The target is a nucleotidyltransferase domain-containing protein from Desulfurococcaceae.

Target sequence: MLSRNFGKWLSRKLYVLKNWYNIASDVASILKKTIPNIEVYVFGSVIENKVSGASDVDILVVIPEDYDEFKTYLVLSKTLEDELGSTAYIIDLHVIHKSRLTMPPYKWWLKKSRRIL

Starting minibinder sequence: MPAFFIKILRRILYYANGGNYSKYIDDIIAVLSDEDLEELAKAAEEMDPEVRRIVREILERKR

Predicted structure:
């Protein structure tokens, strides 16, 4: 038997996952203000219609090469938490340079992705 | 929140890929507040010994 708080969290998470396009658009708008010249893609279970309670909204962010991948990941993750609160915990960010797009696993992820920005 | 910080800690392992963690530790200290670092330390208590050592080093370098 699930606790009331866990059930409420799961319901909110599933609602967010069903509305992933709007969430991804909000995320892209926030990230664009923080880092210039980014590309944003959504991939994973939400695109493949395989959503479950264990799913996240997988977002791939391609950043300019003069920005460090890990430091930018930290900055963007904190920015999303500040802007979206607990909704940010449903987002799984992947921050990479463009040269990684032709390499596994990103090459494979992009085959079934939606470009948001 | 523990889940958020667990994700950050797993990303350290990914980016370092068995290499030198020093840069990533410096980045964490530069970006995260003292309160965030305390939550990171709490989250690390349930993770692998390697992760716990990394968090210990983060706390030692703080200030």
């Amino acid at each position: 038997m699930l606790s009331r708080n866990f059930g409420k969290w799961l319901s909110r998470k599933l609602y967010v996952l069903k509305n992933w396009y709007n969430i991804a658009s909000d995320v892209a708008s926030i990230l664009k203000k923080t880092i210039p010249n980014i590309e944003v893609y959504v991939f994973g279970s939400v695109i493949e219609n395989k959503v479950s309670g264990a799913s996240d909204v997988d977002i791939l962010v391609v950043i300019p090469e003069d920005y460090d991948e890990f430091k930018t990941y930290l900055v963007l993750s904190k920015t999303l938490e500040d802007e979206l609160g607990s909704t940010a915990y449903i987002i799984d960010l992947h921050v990479i340079h463009k040269s990684r797009l032709t390499m596994p696993p990103y090459k494979w992820w992009l085959k079934k992705s939606r470009r948001i920005l | 929140m523990p889940a958020f910080f667990i994700k950050i800690l797993r990303r350290i392992l990914y980016y370092a890929n068995g290499g030198n963690y020093s840069k990533y530790i410096d980045d964490i200290i530069a970006v995260l507040s003292d309160e965030d670092l305390e939550e990171l330390a709490k989250a690390a208590e349930e993770m692998d010994p390697e992760v716990r050592r990394i968090v210990r080093e983060i706390l030692e370098r703080k200030r």

All structures and binding changes described here are computed predictions, not measurements.

## Variant 1: F4N and I8M

With F4N and I8M, the binder is predicted to bind less strongly than the starting design, which remains the working design. In the binder's first helix, F4 rests against target S77, E81 and Y89, and I8 against target L74. The variant cannot be placed reliably on the target. A small polar asparagine plausibly sacrifices packing, but the effects of the two mutations cannot be separated.

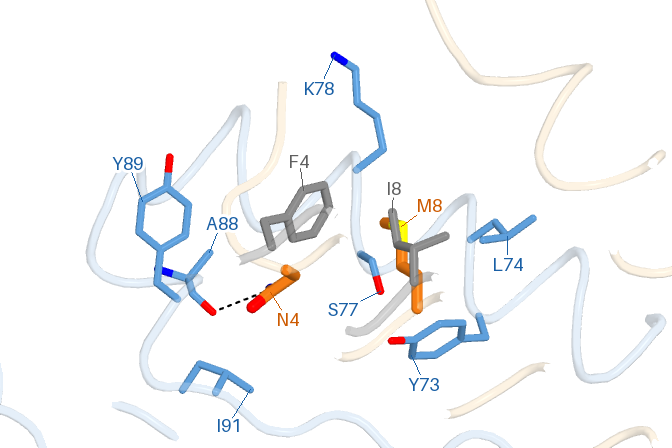
F4N and I8M near target L74, S77 and Y89, with old side chains gray, new ones orange and target residues blue. In every panel, a dashed line is a polar contact in that particular model; the description keeps to bonds found in a majority of the models.

## Variant 2: Y24H

Y24H signals a possible large loss of predicted affinity and is dropped. Binder Y24, in the second helix, lies against target F70; with histidine, no dependable binding arrangement emerges. The smaller, more polar ring may cover F70 less well in this setting.

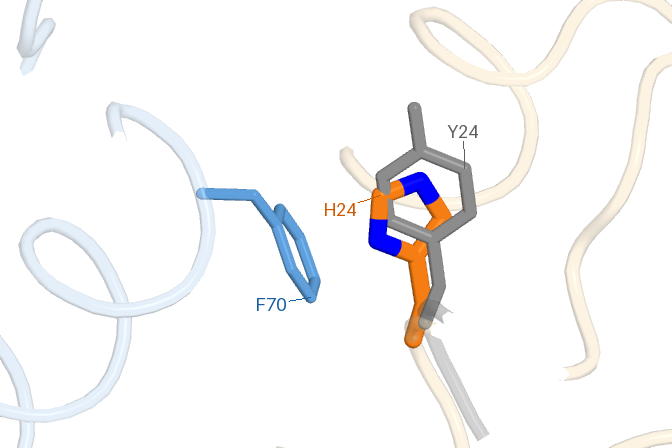
Y24H beside target F70.

## Variant 3: F4Y and I28R

The complex with the F4Y and I28R variant is predicted to be far weaker, so the working design stands. F4Y adds a hydroxyl to the ring beside target Y89, while I28R puts a charge where the second helix meets target F70. Burying that charge could be costly, but the new geometry is uncertain and neither mutation is tested alone.

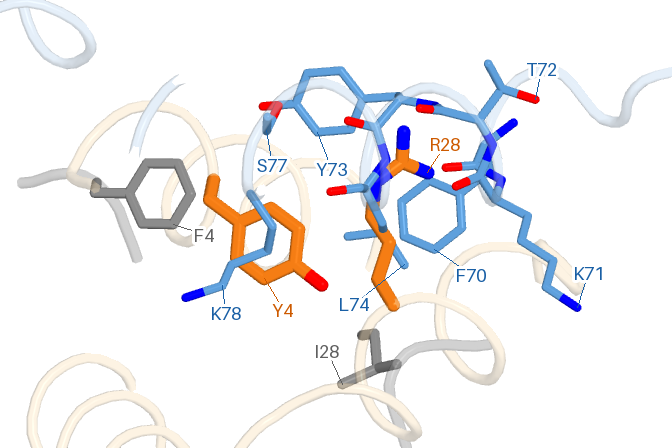
F4Y and I28R laid onto the earlier pose, near target F70, L74 and S77.

## Variant 4: V31P and D36E

In this binder, V31P with D36E sharply reduces predicted binding, and neither is kept. Binder V31 nestles against target K71, L74 and V75, while D36, in the third helix, forms a salt bridge with target K78. The variant has no trustworthy placement. Proline, which lacks the backbone hydrogen needed within a helix, is the likelier cause, since D36E preserves the charge.

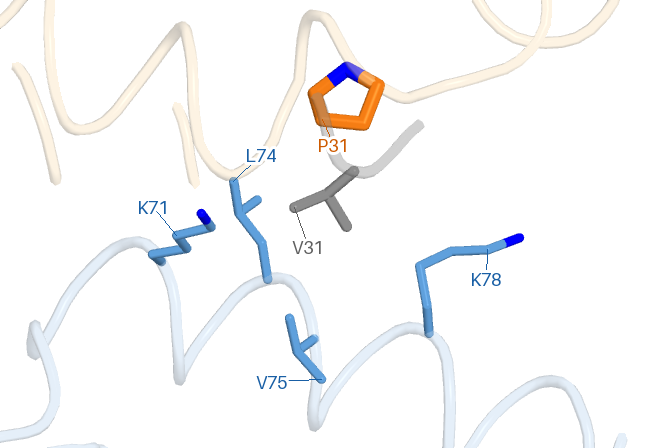
V31P laid onto the earlier pose, near target K71, L74 and V75.

## Variant 5: M1W and Y15H

According to the prediction, M1W with Y15H greatly decreases binding, and the pair is discarded. The binder's terminal M1 touches target Y89. Its Y15, in the first helix, lies against target E69 and F70 and hydrogen-bonds to the backbone of target V95. Histidine is probably too short to preserve that bond, although the bulky tryptophan may also interfere, and the new contacts are unresolved.

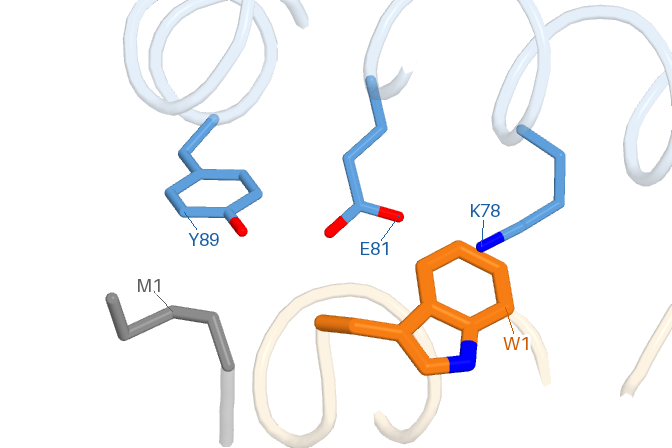
M1W laid onto the earlier pose, near target K78, E81 and Y89.

## Variant 6: R11K

R11K is expected to leave the binder holding the target far more tightly, and this variant becomes the working design. In the first helix, lysine retains arginine's packing against target Y73 and its hydrogen bond to the target L93 backbone. It gives up a salt bridge to target D92 and a hydrogen bond to target H94, so the contacts do not explain the gain. The slimmer lysine may simply fit better than arginine's broad guanidinium group.

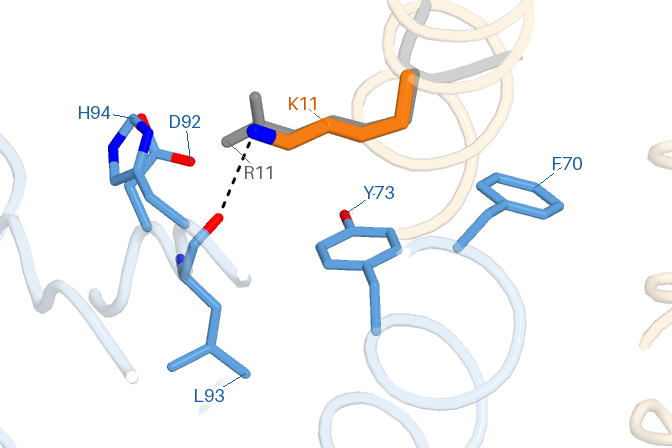
R11K among target Y73, D92, L93 and H94.

## Variant 7: K7M

If the binder takes K7M, it is predicted to bind far less strongly, so lysine stays. Binder K7, in the first helix, pairs with target D56 and hydrogen-bonds to the backbone at target Y89 and I91. Methionine only leans on Y89. Binder A3 also gains contact with Y89, but binder I12 and D36 lose their packing. The missing polar interactions appear to go uncompensated here.

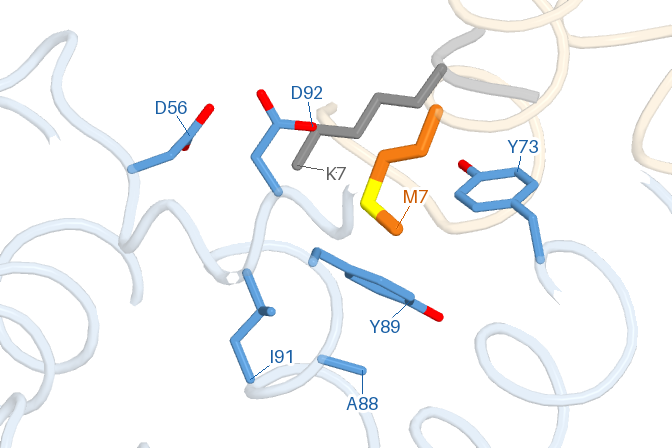
K7M near target D56, Y89 and I91.

## Variant 8: M1H and D36E

M1H with D36E registers as probably neutral for predicted affinity, and the working design is unchanged. Histidine touches target Y89 as methionine does, and glutamate keeps the salt bridge to target K78, still close to the like charge of target E81. This tolerance supports proline as the main problem in variant 4.

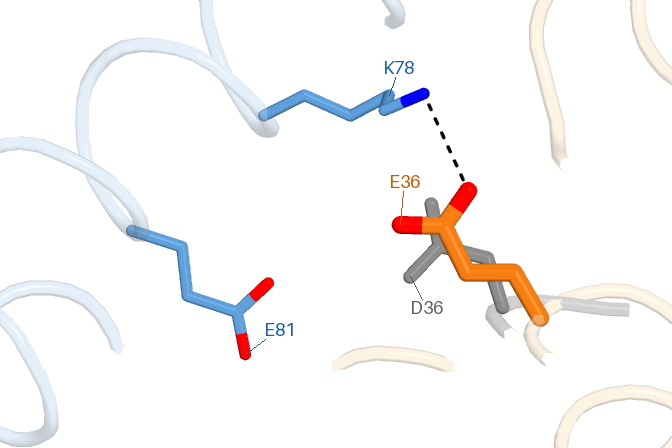
D36E beside target K78 and E81.

## Variant 9: I12A

The modelled I12A complex is far weaker than that of the working design, and the mutation is set aside. Alanine at this first-helix position still touches target F70, and binder I8 gains contact with target Y73. However, binder M1 leaves target Y89, and salt bridges from binder K7 to target D56 and binder K23 to target D68 disappear. The smaller side chain may let this version of the binder settle differently.

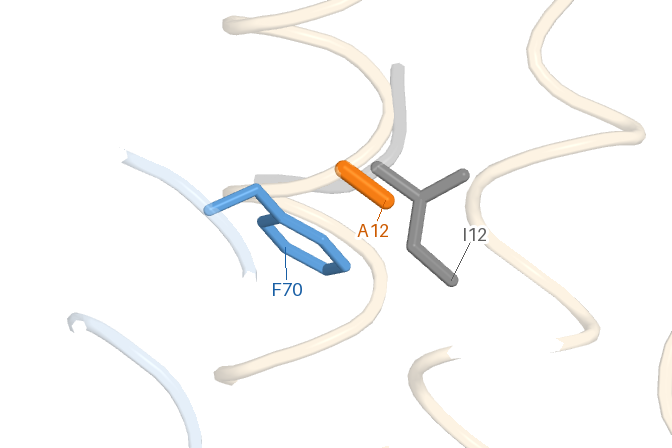
I12A beside target F70.

## Variant 10: Y24Q and D36W

In this binder, Y24Q with D36W boosts predicted binding, and both join R11K in the working design. Glutamine maintains contact with target F70. Tryptophan gives up the salt bridge to target K78 but spreads across target S77, K78 and E81, replacing a like-charge approach to E81 with a hydrogen bond.

Binder K7 gains a salt bridge to target D92 while losing its bond to the target Y89 backbone. Binder I8 and K11 gain packing on target Y73 and F70, respectively, and binder F4 withdraws from S77 and E81. Tryptophan's broad coverage is an attractive explanation, but neither mutation is isolated.

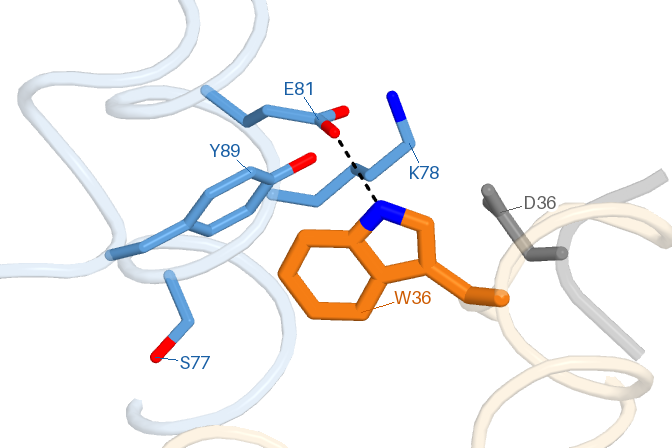
D36W near target S77, K78 and E81.

## Variant 11: D27S

By the computed comparison, D27S decreases binding and is not retained. Binder D27, in the second helix, rests against target F70 and K71, close to the negative target D68. Serine keeps both packing partners and removes the apparent repulsion, so the contacts leave the loss unexplained.

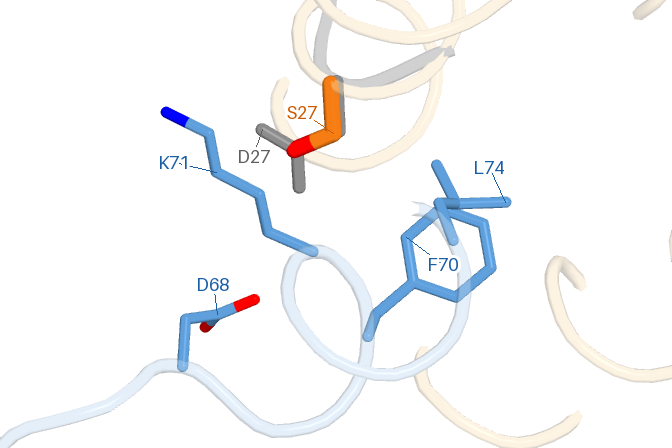
D27S near target D68, F70 and K71.

## Variant 12: A30E and L32F

A30E with L32F is expected to leave the binder far less tightly bound, and both are dropped. Binder position 30, in the second helix and previously without a steady partner, gains a salt bridge to target K71. In the following loop, F32 keeps leucine's contact with target L74 and adds target K78. Meanwhile, binder K7 loses its salt bridge to target D92, binder V31 its packing on K71, and binder W36 its hydrogen bond to target E81. The new contacts may displace more useful ones.

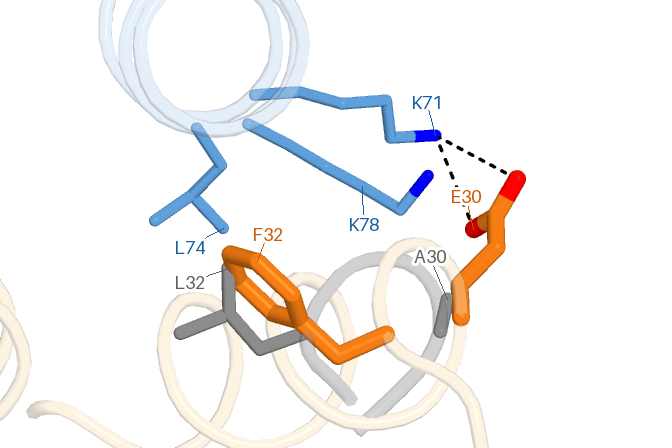
L32F and A30E near target K71, L74 and K78.

## Variant 13: F4L and K11R

Given F4L and K11R, the binder is predicted to bind far less strongly, and the working design stands. Leucine still meets target Y89. Arginine regains its salt bridge to target D92 but lacks lysine's contact with target F70. Binder K7 trades its own D92 bridge for a bond to the Y89 backbone, and binder W36 loses its packing on target S77 and its bond to target E81. The result agrees with the preference for lysine in variant 6, although F4L may contribute.

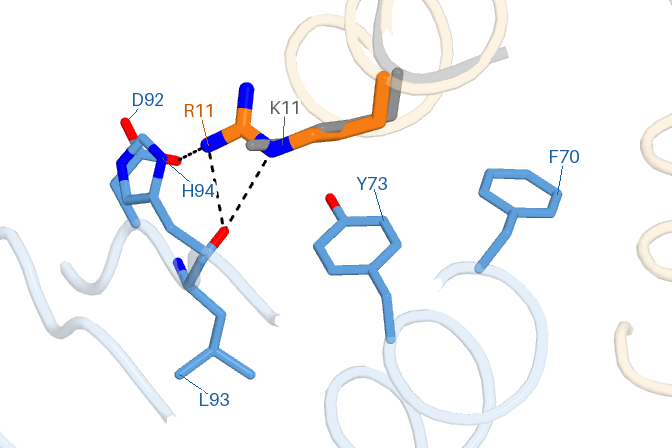
K11R among target F70, Y73, D92 and H94.

## Variant 14: K7M and A30E

For K7M with A30E, the prediction is little change in affinity, and neither is adopted. Methionine touches target D92 but forfeits the salt bridges to it and to target D56. Binder E30 pairs with target K71, and binder K11 picks up D92 while leaving target F70. These new charge pairs, or the mutations adopted since variant 7, may explain why K7M is tolerated here. The result also suggests that L32F contributes to the loss in variant 12.

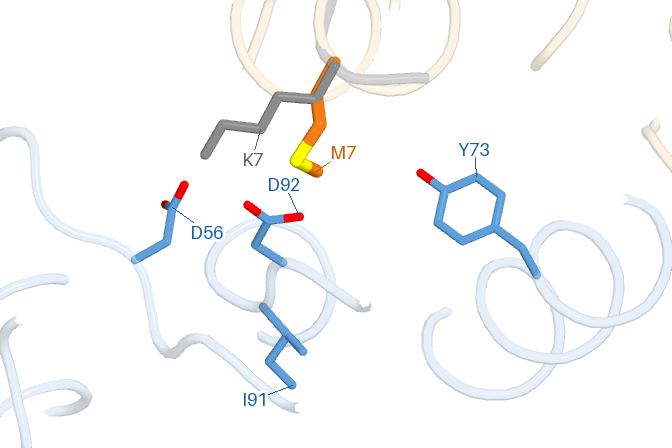
K7M near target D56, Y73 and D92.

## Variant 15: N17G

The N17G complex is predicted to be about as tight as that of the working design, which is retained. Neither residue at this binder loop position makes steady contact with the target. Binder K7 loses its salt bridge to target D92 and binder K11 its packing on target F70, suggesting that neither interaction is essential.

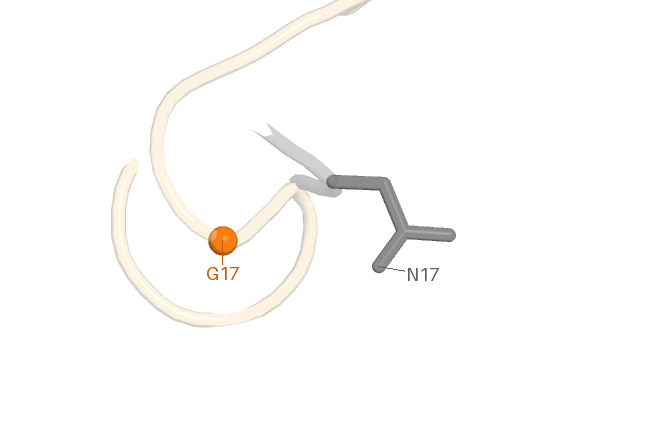
N17G with the old binder laid onto the new pose and no target residue close enough to draw.

## Variant 16: I12A and G19R

In this binder, I12A with G19R leaves predicted binding essentially unaltered, and the pair is not carried forward. Alanine still touches target F70, and binder loop position 19 has no steady partner before or after. The losses elsewhere seen in variant 9 do not recur. Q24 and W36 may make the binder less dependent on I12, though an indirect effect of G19R cannot be excluded.

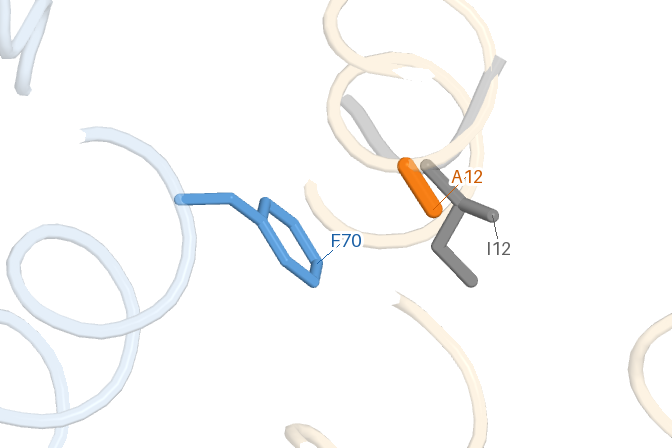
I12A beside target F70.

## What the predictions favor

The best design overall is variant 10, which carries R11K, Y24Q and D36W. It is predicted to bind far better than the starting design, with a confidently modelled interface.

Final sequence: MPAFFIKILRKILYYANGGNYSKQIDDIIAVLSDEWLEELAKAAEEMDPEVRRIVREILERKR

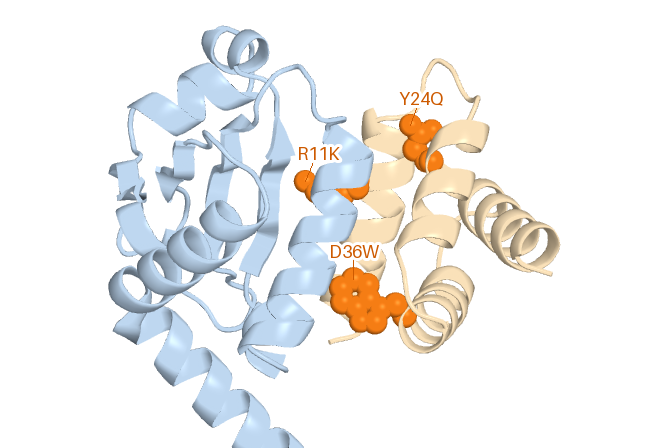
The final complex, with the target pale blue, the binder pale orange and the side chains of R11K, Y24Q and D36W as orange spheres.

The predictions favor a binder that covers target F70, Y73 and L74 with nonpolar side chains, here I8, I12, I28, V31 and L32. Around them, binder F4 meets target Y89, binder Y15 reaches the target V95 backbone, and binder K7 and K23 supply positive charge to target aspartates. The clearest preference is for lysine over arginine at binder position 11, beside the target L93 backbone. Tryptophan at position 36, across target S77, K78 and E81, is favored together with glutamine at 24.

The predictions disfavor histidine at binder position 24 and serine at 27. Paired mutations also caution, less conclusively, against proline at 31, charge at 28, a larger ring at 32, and replacing F4 or Y15. Removing the charge at 7 or the bulk at 12 is very costly in one setting and tolerated in another, so lysine and isoleucine remain the safer choices there.